# Mutating a minibinder against ribosomal protein bS6

The target was small ribosomal subunit protein bS6 from Fusobacteriia.

Target sequence: MTNYEIMFILSTQLTEEEKKANVEKVESILTQAGATEVKTEIMGDRKLAYPIKKKENGYYVLTKFSMDGTQLTEVEKKLNISEYLMKYMIVKL

Starting binder sequence: GSFRKLAEIIKPGSEIKLKKVSDNEFKLTVDDDVFTLTLKDGNVYITQGDFEASLNSSDDTAKYIIAEYLMFAGFSRDDAYKFLDALLEINQ

Modelled complex:
């Protein structure tokens, strides 16, 4: 078990319900891969370093979790096909 | 958080160098620290010893990857662009 952090970005144009649902989808991807101690913090609206899909801003979310590192590639594959994610970065703690 | 801890390696005034090793591997030097950037399966992997970070990216230039990283670490867009501009001046 290794400690990780993921920062991911959703569209600011989503409704509050859609934002909550998409955060839960990311958390589900993690828990289905065996992640535990999943803790999410909303960072909020922030400017992007460069436009993504013509958007200048994103809704930033930080999730901390513990997971077996052998599951990381499978988590990344699922995140990469998640159309609701504008961008993400995972860091091993 | 851990993203802010990583931003402490890249500071105003840092010397930043990028060297292409192969089609999918680069060496990024920040002052005395050397990181490996590996492109694989639509992701960029940033590694040094036990430190590991991964992001999805369609942009294969390490400068934009550094700018995104700084934004994730809490830097303003303007400050991230200052580092991006400095990197562009170093790479020819």
């Amino acid at each position: 078990m290794t400690n990780y952090e993921i920062m991911f970005i959703l569209s600011t144009q989503l409704t509050e319900e859609e934002k909550k649902a998409n955060v839960e989808k990311v958390e589900s991807i993690l828990t289905q891969a065996g992640a535990t101690e999943v803790k999410t913090e909303i960072m909020g609206d922030r400017k992007l370093a460069y436009p993504i899909k013509k958007k200048e801003n994103g809704y930033y979310v930080l999730t901390k979790f513990s997971m077996d590192g052998t599951q990381l590639t499978e988590v990344e594959k699922k995140l990469n096909i998640s159309e609701y994610l504008m961008k993400y970065m995972i860091v091993k703690l | 958080g851990s993203f802010r801890k990583l931003a402490e390696i890249i500071k105003p005034g840092s010397e930043i160098k990028l060297k292409k090793v192969s089609d999918n591997e680069f060496k990024l030097t920040v002052d005395d620290d050397v990181f490996t950037l590996t492109l694989k399966d639509g992701n960029v992997y940033i590694t040094q010893g036990d430190f590991e970070a991964s992001l999805n990216s369609s942009d294969d230039t390490a400068k934009y990857i550094i700018a995104e990283y700084l934004m994730f670490a809490g830097f303003s867009r303007d400050d991230a662009y200052k580092f991006l501009d400095a990197l562009l001046e170093i790479n020819q």

All structures and binding outcomes described here came from computational prediction, and none was measured.

## Step 1: Glu52 and Glu68

Proline in place of Glu52 and aspartate in place of Glu68 were predicted to destabilize the complex severely. On binder strand 5, Glu52 had made a backbone hydrogen bond and a salt bridge with the target's Lys92. On binder helix 2, Glu68 had touched the target's Tyr50 and formed a salt bridge with its Lys87. No reliable bound structure emerged. Proline may have distorted the strand, or the shorter aspartate may have fallen short of its partner.

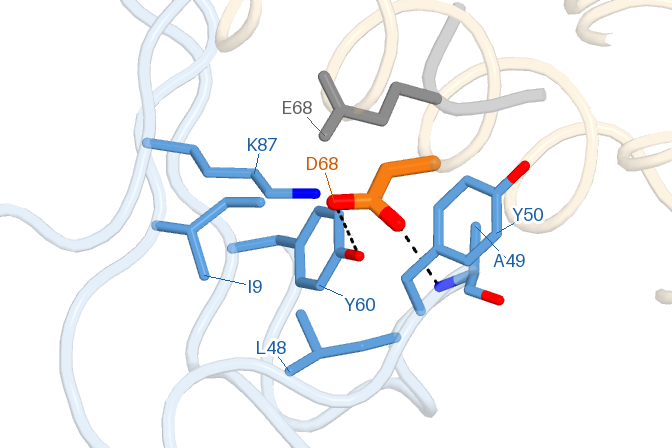
Aspartate in place of Glu68, with the old side chain gray, the new one orange and target residues, including Tyr50 and Lys87, blue. Throughout, dashed lines are the polar contacts of just the one model drawn; only those that persist from model to model count as bonds in the text.

## Step 2: Glu68 and Met71

Lysine in place of Glu68, with arginine in place of Met71, brought a large predicted destabilization. Met71, also on binder helix 2, had rested against the target's Ala49. The variant could not be placed confidently, but a positive charge facing the target's Lys87 could have turned attraction into repulsion.

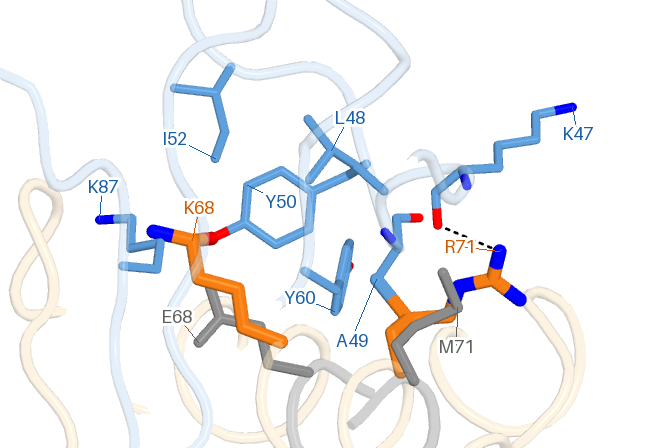
Lysine in place of Glu68 and arginine in place of Met71, near target Ala49, Tyr50 and Lys87.

## Step 3: Asp50 and Ala53

With serine in place of Asp50 and valine in place of Ala53, the complex was predicted to be less stable. The binder's loop residue Asp50 had only grazed target Lys92, while Ala53 on strand 5 had packed against target Val91. A branched side chain may have crowded that spot, although the new binding geometry was uncertain.

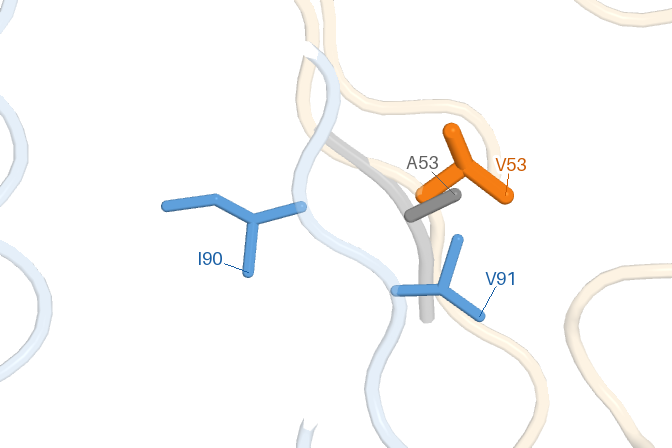
Valine in place of Ala53, beside target Ile90 and Val91.

## Step 4: Asn43 and Glu68

Tyrosine in place of Asn43 and lysine in place of Glu68 were predicted to destabilize the complex greatly. Asn43, on binder strand 4, had hydrogen-bonded to the target's Asn80 and Tyr88. The mutations thus put two separate polar contact sites at risk, and there was no dependable model to show which mattered more.

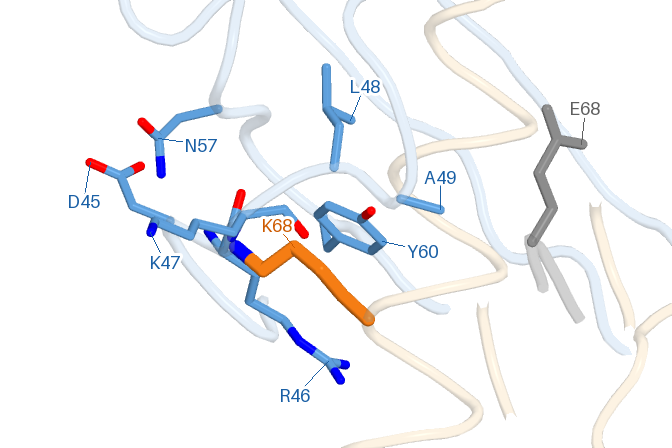
Lysine in place of Glu68, overlaid on the earlier design's pose, with target Lys47, Leu48, Ala49 and Tyr60.

## Step 5: Asn56, Glu68 and Arg77

This step put glutamate in place of Asn56, tyrosine in place of Glu68 and isoleucine in place of Arg77, and predicted stability fell sharply. Asn56 on binder strand 5 had hydrogen-bonded with target Lys87 and Tyr88. Arg77 on binder helix 3 had lain against the similarly charged target Lys47. Any relief of that repulsion was apparently outweighed, and the variant had no convincing bound position.

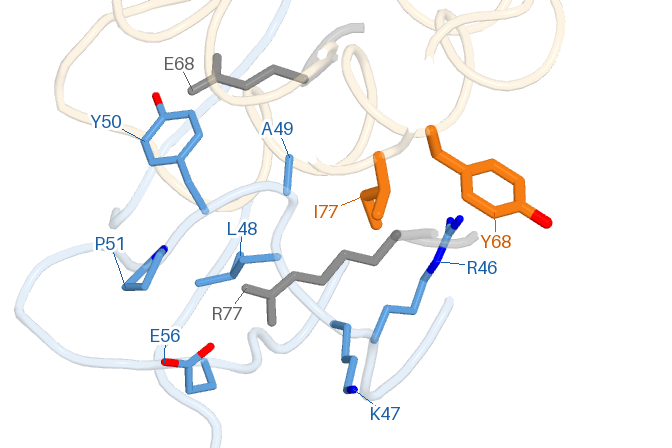
Tyrosine in place of Glu68 and isoleucine in place of Arg77, overlaid on the earlier design's pose, with target Lys47, Tyr50 and Glu56.

## Step 6: Leu55, Met71 and Leu88

Phenylalanine in place of Leu55, glutamine in place of Met71 and glutamate in place of Leu88 were predicted to stabilize the complex. On binder strand 5, Phe55 kept the contact with target Met89, a side chain that suits aromatic partners. The binder's Gln71 reached target Ile9 and Leu48 as well as Ala49, while binder position 88 made no lasting contact before or after.

Elsewhere in the binder, Arg77 gained contact with target Pro51, and Asn56 lost its hydrogen bonds to the target. Broader packing may explain the gain, but no single mutation could be credited. All three were carried forward in the new running best.

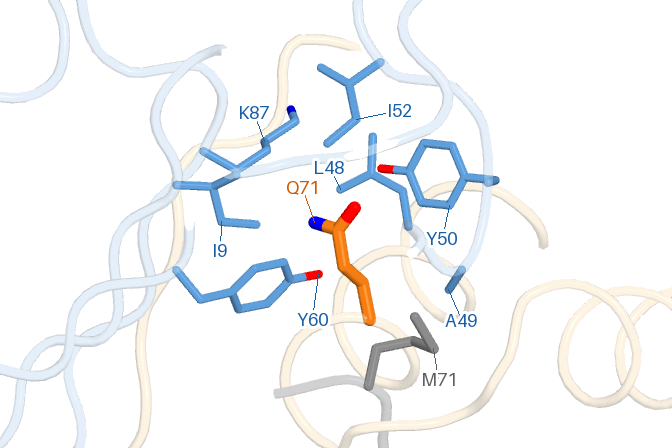
Glutamine in place of Met71, among target Ile9, Leu48, Ala49 and Tyr60.

## Step 7: Glu68, Asp78 and Tyr81

For lysine in place of Glu68, glutamate in place of Asp78 and phenylalanine in place of Tyr81, the prediction was a far less stable complex. On binder helix 3, Tyr81 had leaned on target Tyr50, and Asp78 had lacked a regular partner. Both changed conservatively, making the charge reversal beside target Lys87 the likelier cause, though no trustworthy structure was obtained.

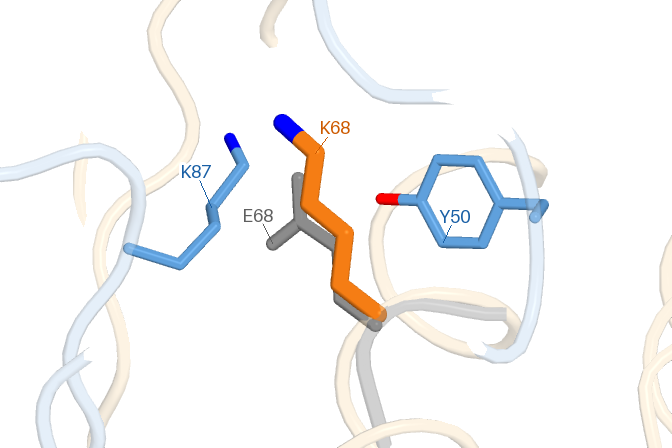
Lysine in place of Glu68, with target Tyr50 and Lys87.

## Step 8: Ala53 and Phe75

Serine in place of Ala53 and alanine in place of Phe75 were predicted to destabilize the complex strongly, leaving the binding mode unresolved. Serine added polarity where the binder had met the nonpolar target Val91. The binder's loop residue Phe75 had scarcely reached target Ala49, but its ring may have supported the binder's own fold.

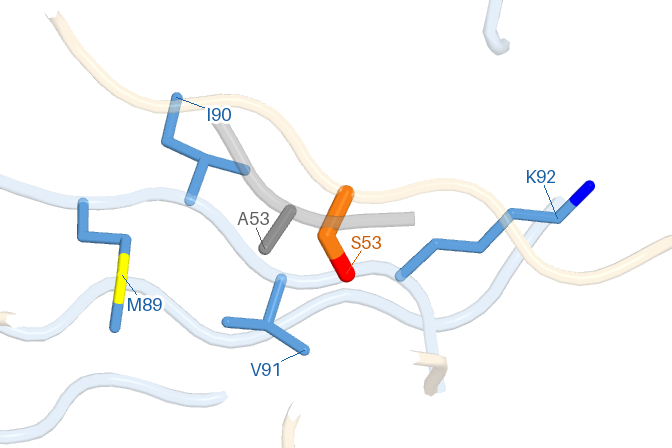
Serine in place of Ala53, alongside target Met89 through Lys92.

## Step 9: Lys5 and Tyr69

Glutamate in place of Lys5 and isoleucine in place of Tyr69 were predicted to stabilize the complex greatly. Position 5 on binder helix 1 had no persistent target contact in either form. On binder helix 2, Tyr69 had packed against target Met89, which Ile69 merely brushed.

The new contacts arose elsewhere: binder Ala53 reached target Met89, and binder Asn56 and Arg77 hydrogen-bonded to the target backbone at Tyr88 and Ala49, respectively. Removing a bulky ring may have let the surfaces settle together, although the charge change could also have helped. This variant became the running best.

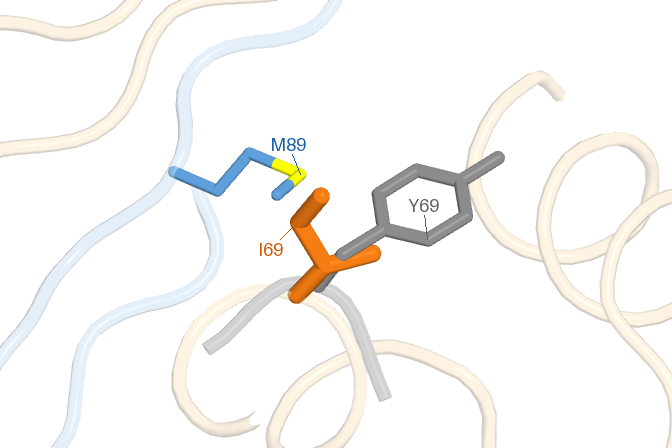
Isoleucine in place of Tyr69, near target Met89.

## Step 10: Leu18 and Asp60

With isoleucine in place of Leu18 and glutamate in place of Asp60, the complex was predicted to be more stable. Neither binder position, on strand 1 and in a loop respectively, engaged the target steadily before or after, so the contacts did not explain the result. Both mutations joined the running best.

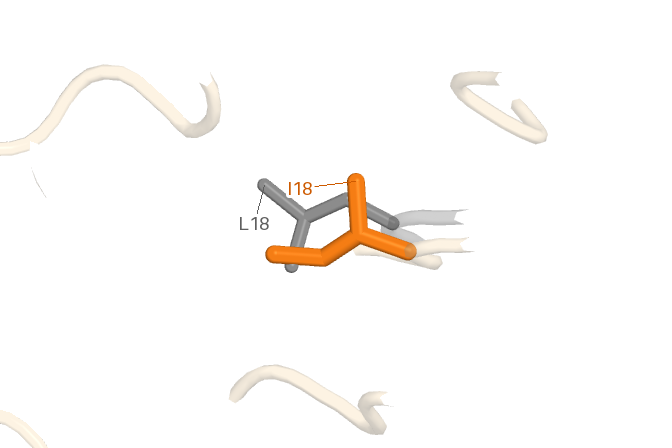
Isoleucine in place of Leu18, with no target residue close enough to draw.

## Step 11: Asn56 and Tyr64

Isoleucine in place of both Asn56 and Tyr64 caused a steep drop in predicted stability. The binder's Asn56 had hydrogen-bonded to the backbone of target Tyr88, and Tyr64 on helix 2 had packed against target Tyr50. Isoleucine offered neither an amide nor a ring, which may be why no clear bound arrangement was found.

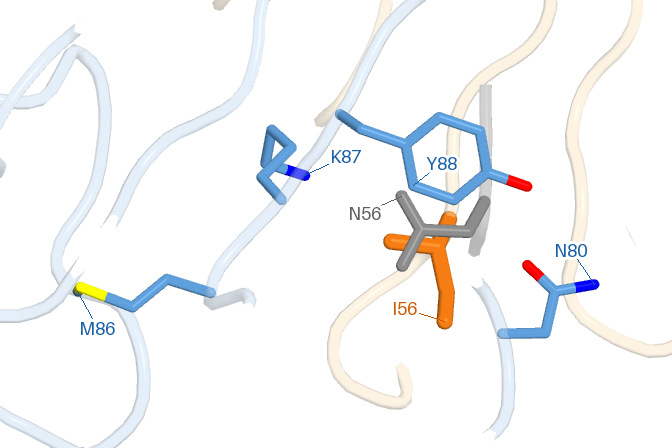
Isoleucine in place of Asn56, near target Asn80, Lys87 and Tyr88.

## Step 12: Asp59 and Tyr64

Lysine in place of both Asp59 and Tyr64 left predicted stability essentially unchanged. Binder loop position 59 still had no steady partner, Lys64 gave up the contact with target Tyr50, and binder Tyr81 lost touch with target Pro51. This suggested that the ring at position 64 was dispensable, pointing toward Asn56 as the more sensitive site in step 11. Neither mutation was kept.

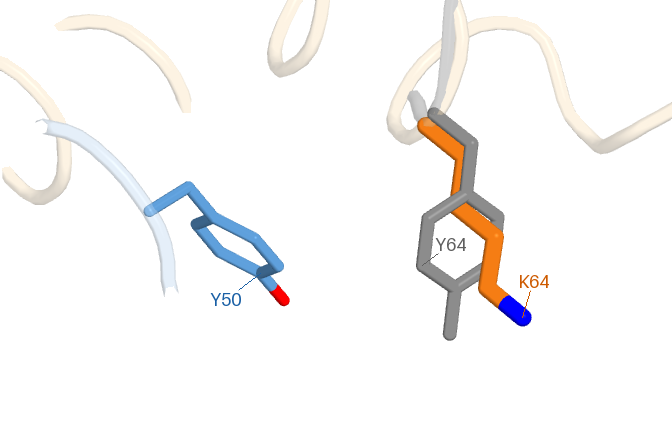
Lysine in place of Tyr64, with target Tyr50.

## Step 13: Phe3, Glu68 and Gln71

Valine in place of Phe3, glutamine in place of Glu68 and tyrosine in place of Gln71 were predicted to destabilize the complex severely. Phe3 on binder helix 1 had nestled among the target's Glu5, Ile6, Met7, Leu62, Met89 and Val91, a patch probably too broad for valine. In the running best, Glu68 packed against target Lys87, and Gln71 hydrogen-bonded with target Ala49, Tyr50 and Tyr60. The variant's placement was unreliable, and any of the three could have been responsible.

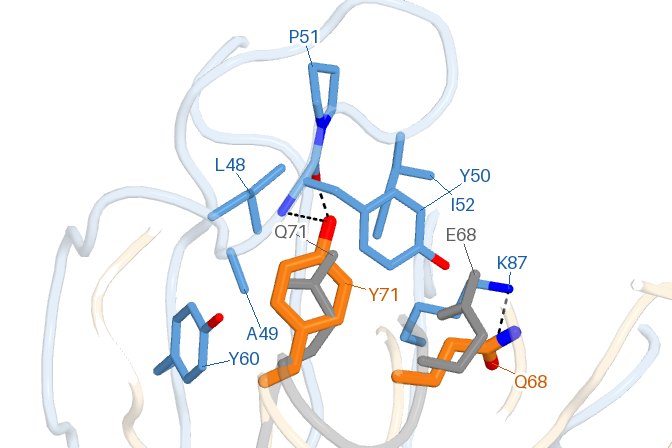
Tyrosine in place of Gln71 and glutamine in place of Glu68, near target Ala49, Tyr50, Tyr60 and Lys87.

## Step 14: Asn43 and Glu68

Tyrosine in place of Asn43 and lysine in place of Glu68, now applied to the updated running best, again gave a large predicted destabilization and no credible docking. The intervening gains apparently could not offset disturbing the contacts with target Asn80, Tyr88 and Lys87.

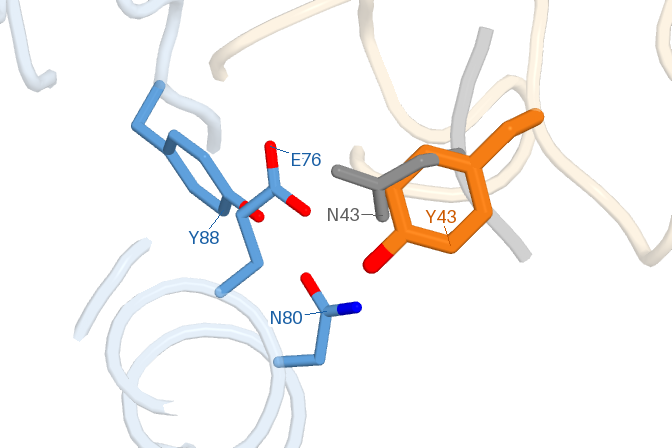
Tyrosine in place of Asn43, overlaid on the earlier design's pose, with target Glu76, Asn80 and Tyr88.

## Step 15: Pro12 and Asn43

Lysine in place of Pro12, with tyrosine in place of Asn43, was predicted to destabilize the complex strongly. The binder's Tyr43 hydrogen-bonded to target Asn80 and the backbone of target Glu76 and Lys77, but the bond to target Tyr88 disappeared. Binder Tyr45 stopped packing against target Glu76, and binder Phe3 lost its hydrogen bond to target Glu5 and its contact with Ile6.

The larger ring may have won local contacts at the expense of the overall fit. Binder loop position 12 had no steady target contact either way, but losing proline could have affected the fold.

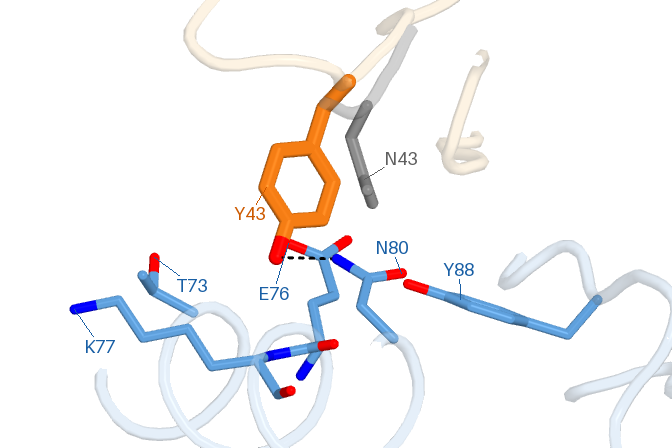
Tyrosine in place of Asn43, among target Glu76, Lys77, Asn80 and Tyr88.

## Step 16: Ala53 and Gln71

With asparagine in place of Ala53 and leucine in place of Gln71, the predicted complex was much less stable and its geometry doubtful. Asparagine may have been too large or polar for target Met89 and Val91. Leucine's side chain could not replace the hydrogen bonds to the target backbone at Ala49 and Tyr50.

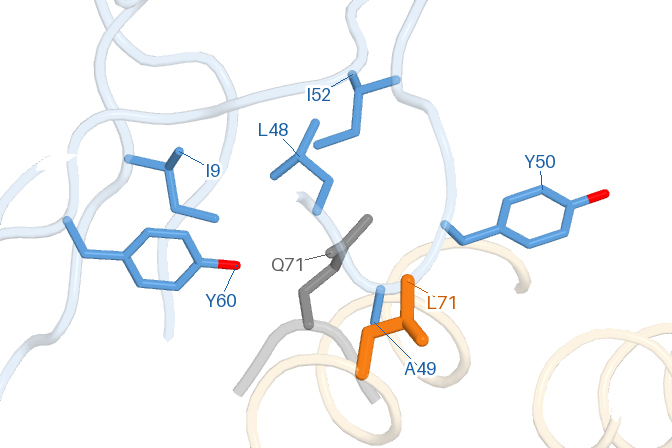
Leucine in place of Gln71, overlaid on the earlier design's pose, with target Leu48, Ala49, Tyr50 and Tyr60.

## Step 17: Glu52, Asn56 and Ile69

Leucine in place of Glu52, glutamine in place of Asn56 and threonine in place of Ile69 were predicted to destabilize the complex greatly. In the binder, Leu52 kept the backbone pairing with target Lys92 but lost the packing and salt bridge. Gln56 traded the hydrogen bond to target Tyr88 for one from its own backbone to target Lys87, and Thr69 still only skimmed target Met89.

Binder Phe51 gained contacts with target Tyr4, Leu72 and Lys92. These apparently did not compensate, as binder Ala53 also parted from target Met89 and binder Gln71 lost its bonds to target Ala49 and Tyr60.

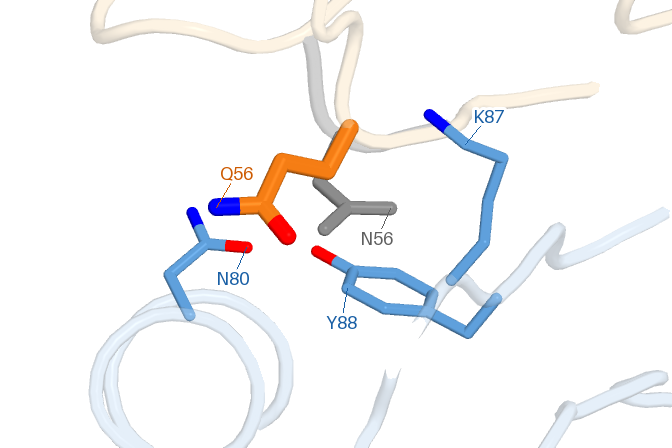
Glutamine in place of Asn56, beside target Asn80, Lys87 and Tyr88.

## What this target wants from a binder

The best design overall came from step 10 and combined the mutations of steps 6, 9 and 10. Its complex was predicted, with a confident interface, to be far more stable than the starting one.

Final binder sequence: GSFRELAEIIKPGSEIKIKKVSDNEFKLTVDDDVFTLTLKDGNVYITQGDFEASFNSSDETAKYIIAEILQFAGFSRDDAYKFLDALEEINQ

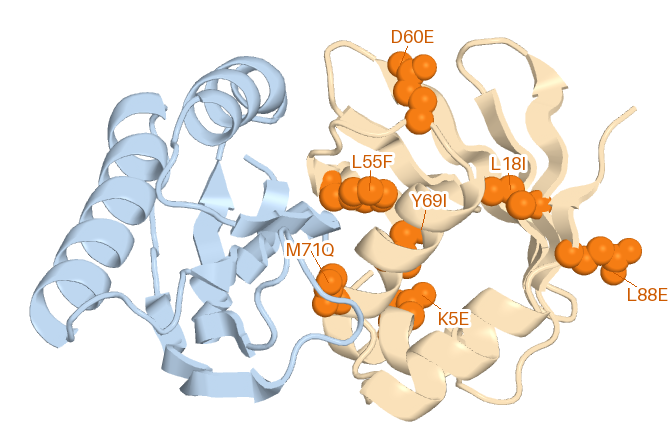
The whole final complex, with the target pale blue, the binder pale orange and side chains that differ from the start as orange spheres.

The predictions favored a binder strand paired through the backbones of Glu52 and Ser54 with target Lys92 and Ile90. Beside it, binder Phe3, Phe55 and Phe72 covered the nonpolar target surface around Met7, Met89 and Val91, with small Ala53 and nonaromatic Ile69 perhaps allowing a close fit.

Polar binder residues surrounded this core. Asn43 and Asn56 supplied compact amides near target Asn80 and Tyr88, Tyr45 and Ser54 bonded to target Glu76, and Glu52 and Glu68 faced target lysines. Gln71 and Arg77 hydrogen-bonded to the target loop around Ala49, where binder Tyr81 also packed.

The predictions disfavored every variant that replaced the binder's Glu52, Glu68 or either of those asparagines, enlarged Ala53, shrank Phe3 or removed the amide of Gln71. Because those mutations always came with others, each is a caution rather than an isolated cause.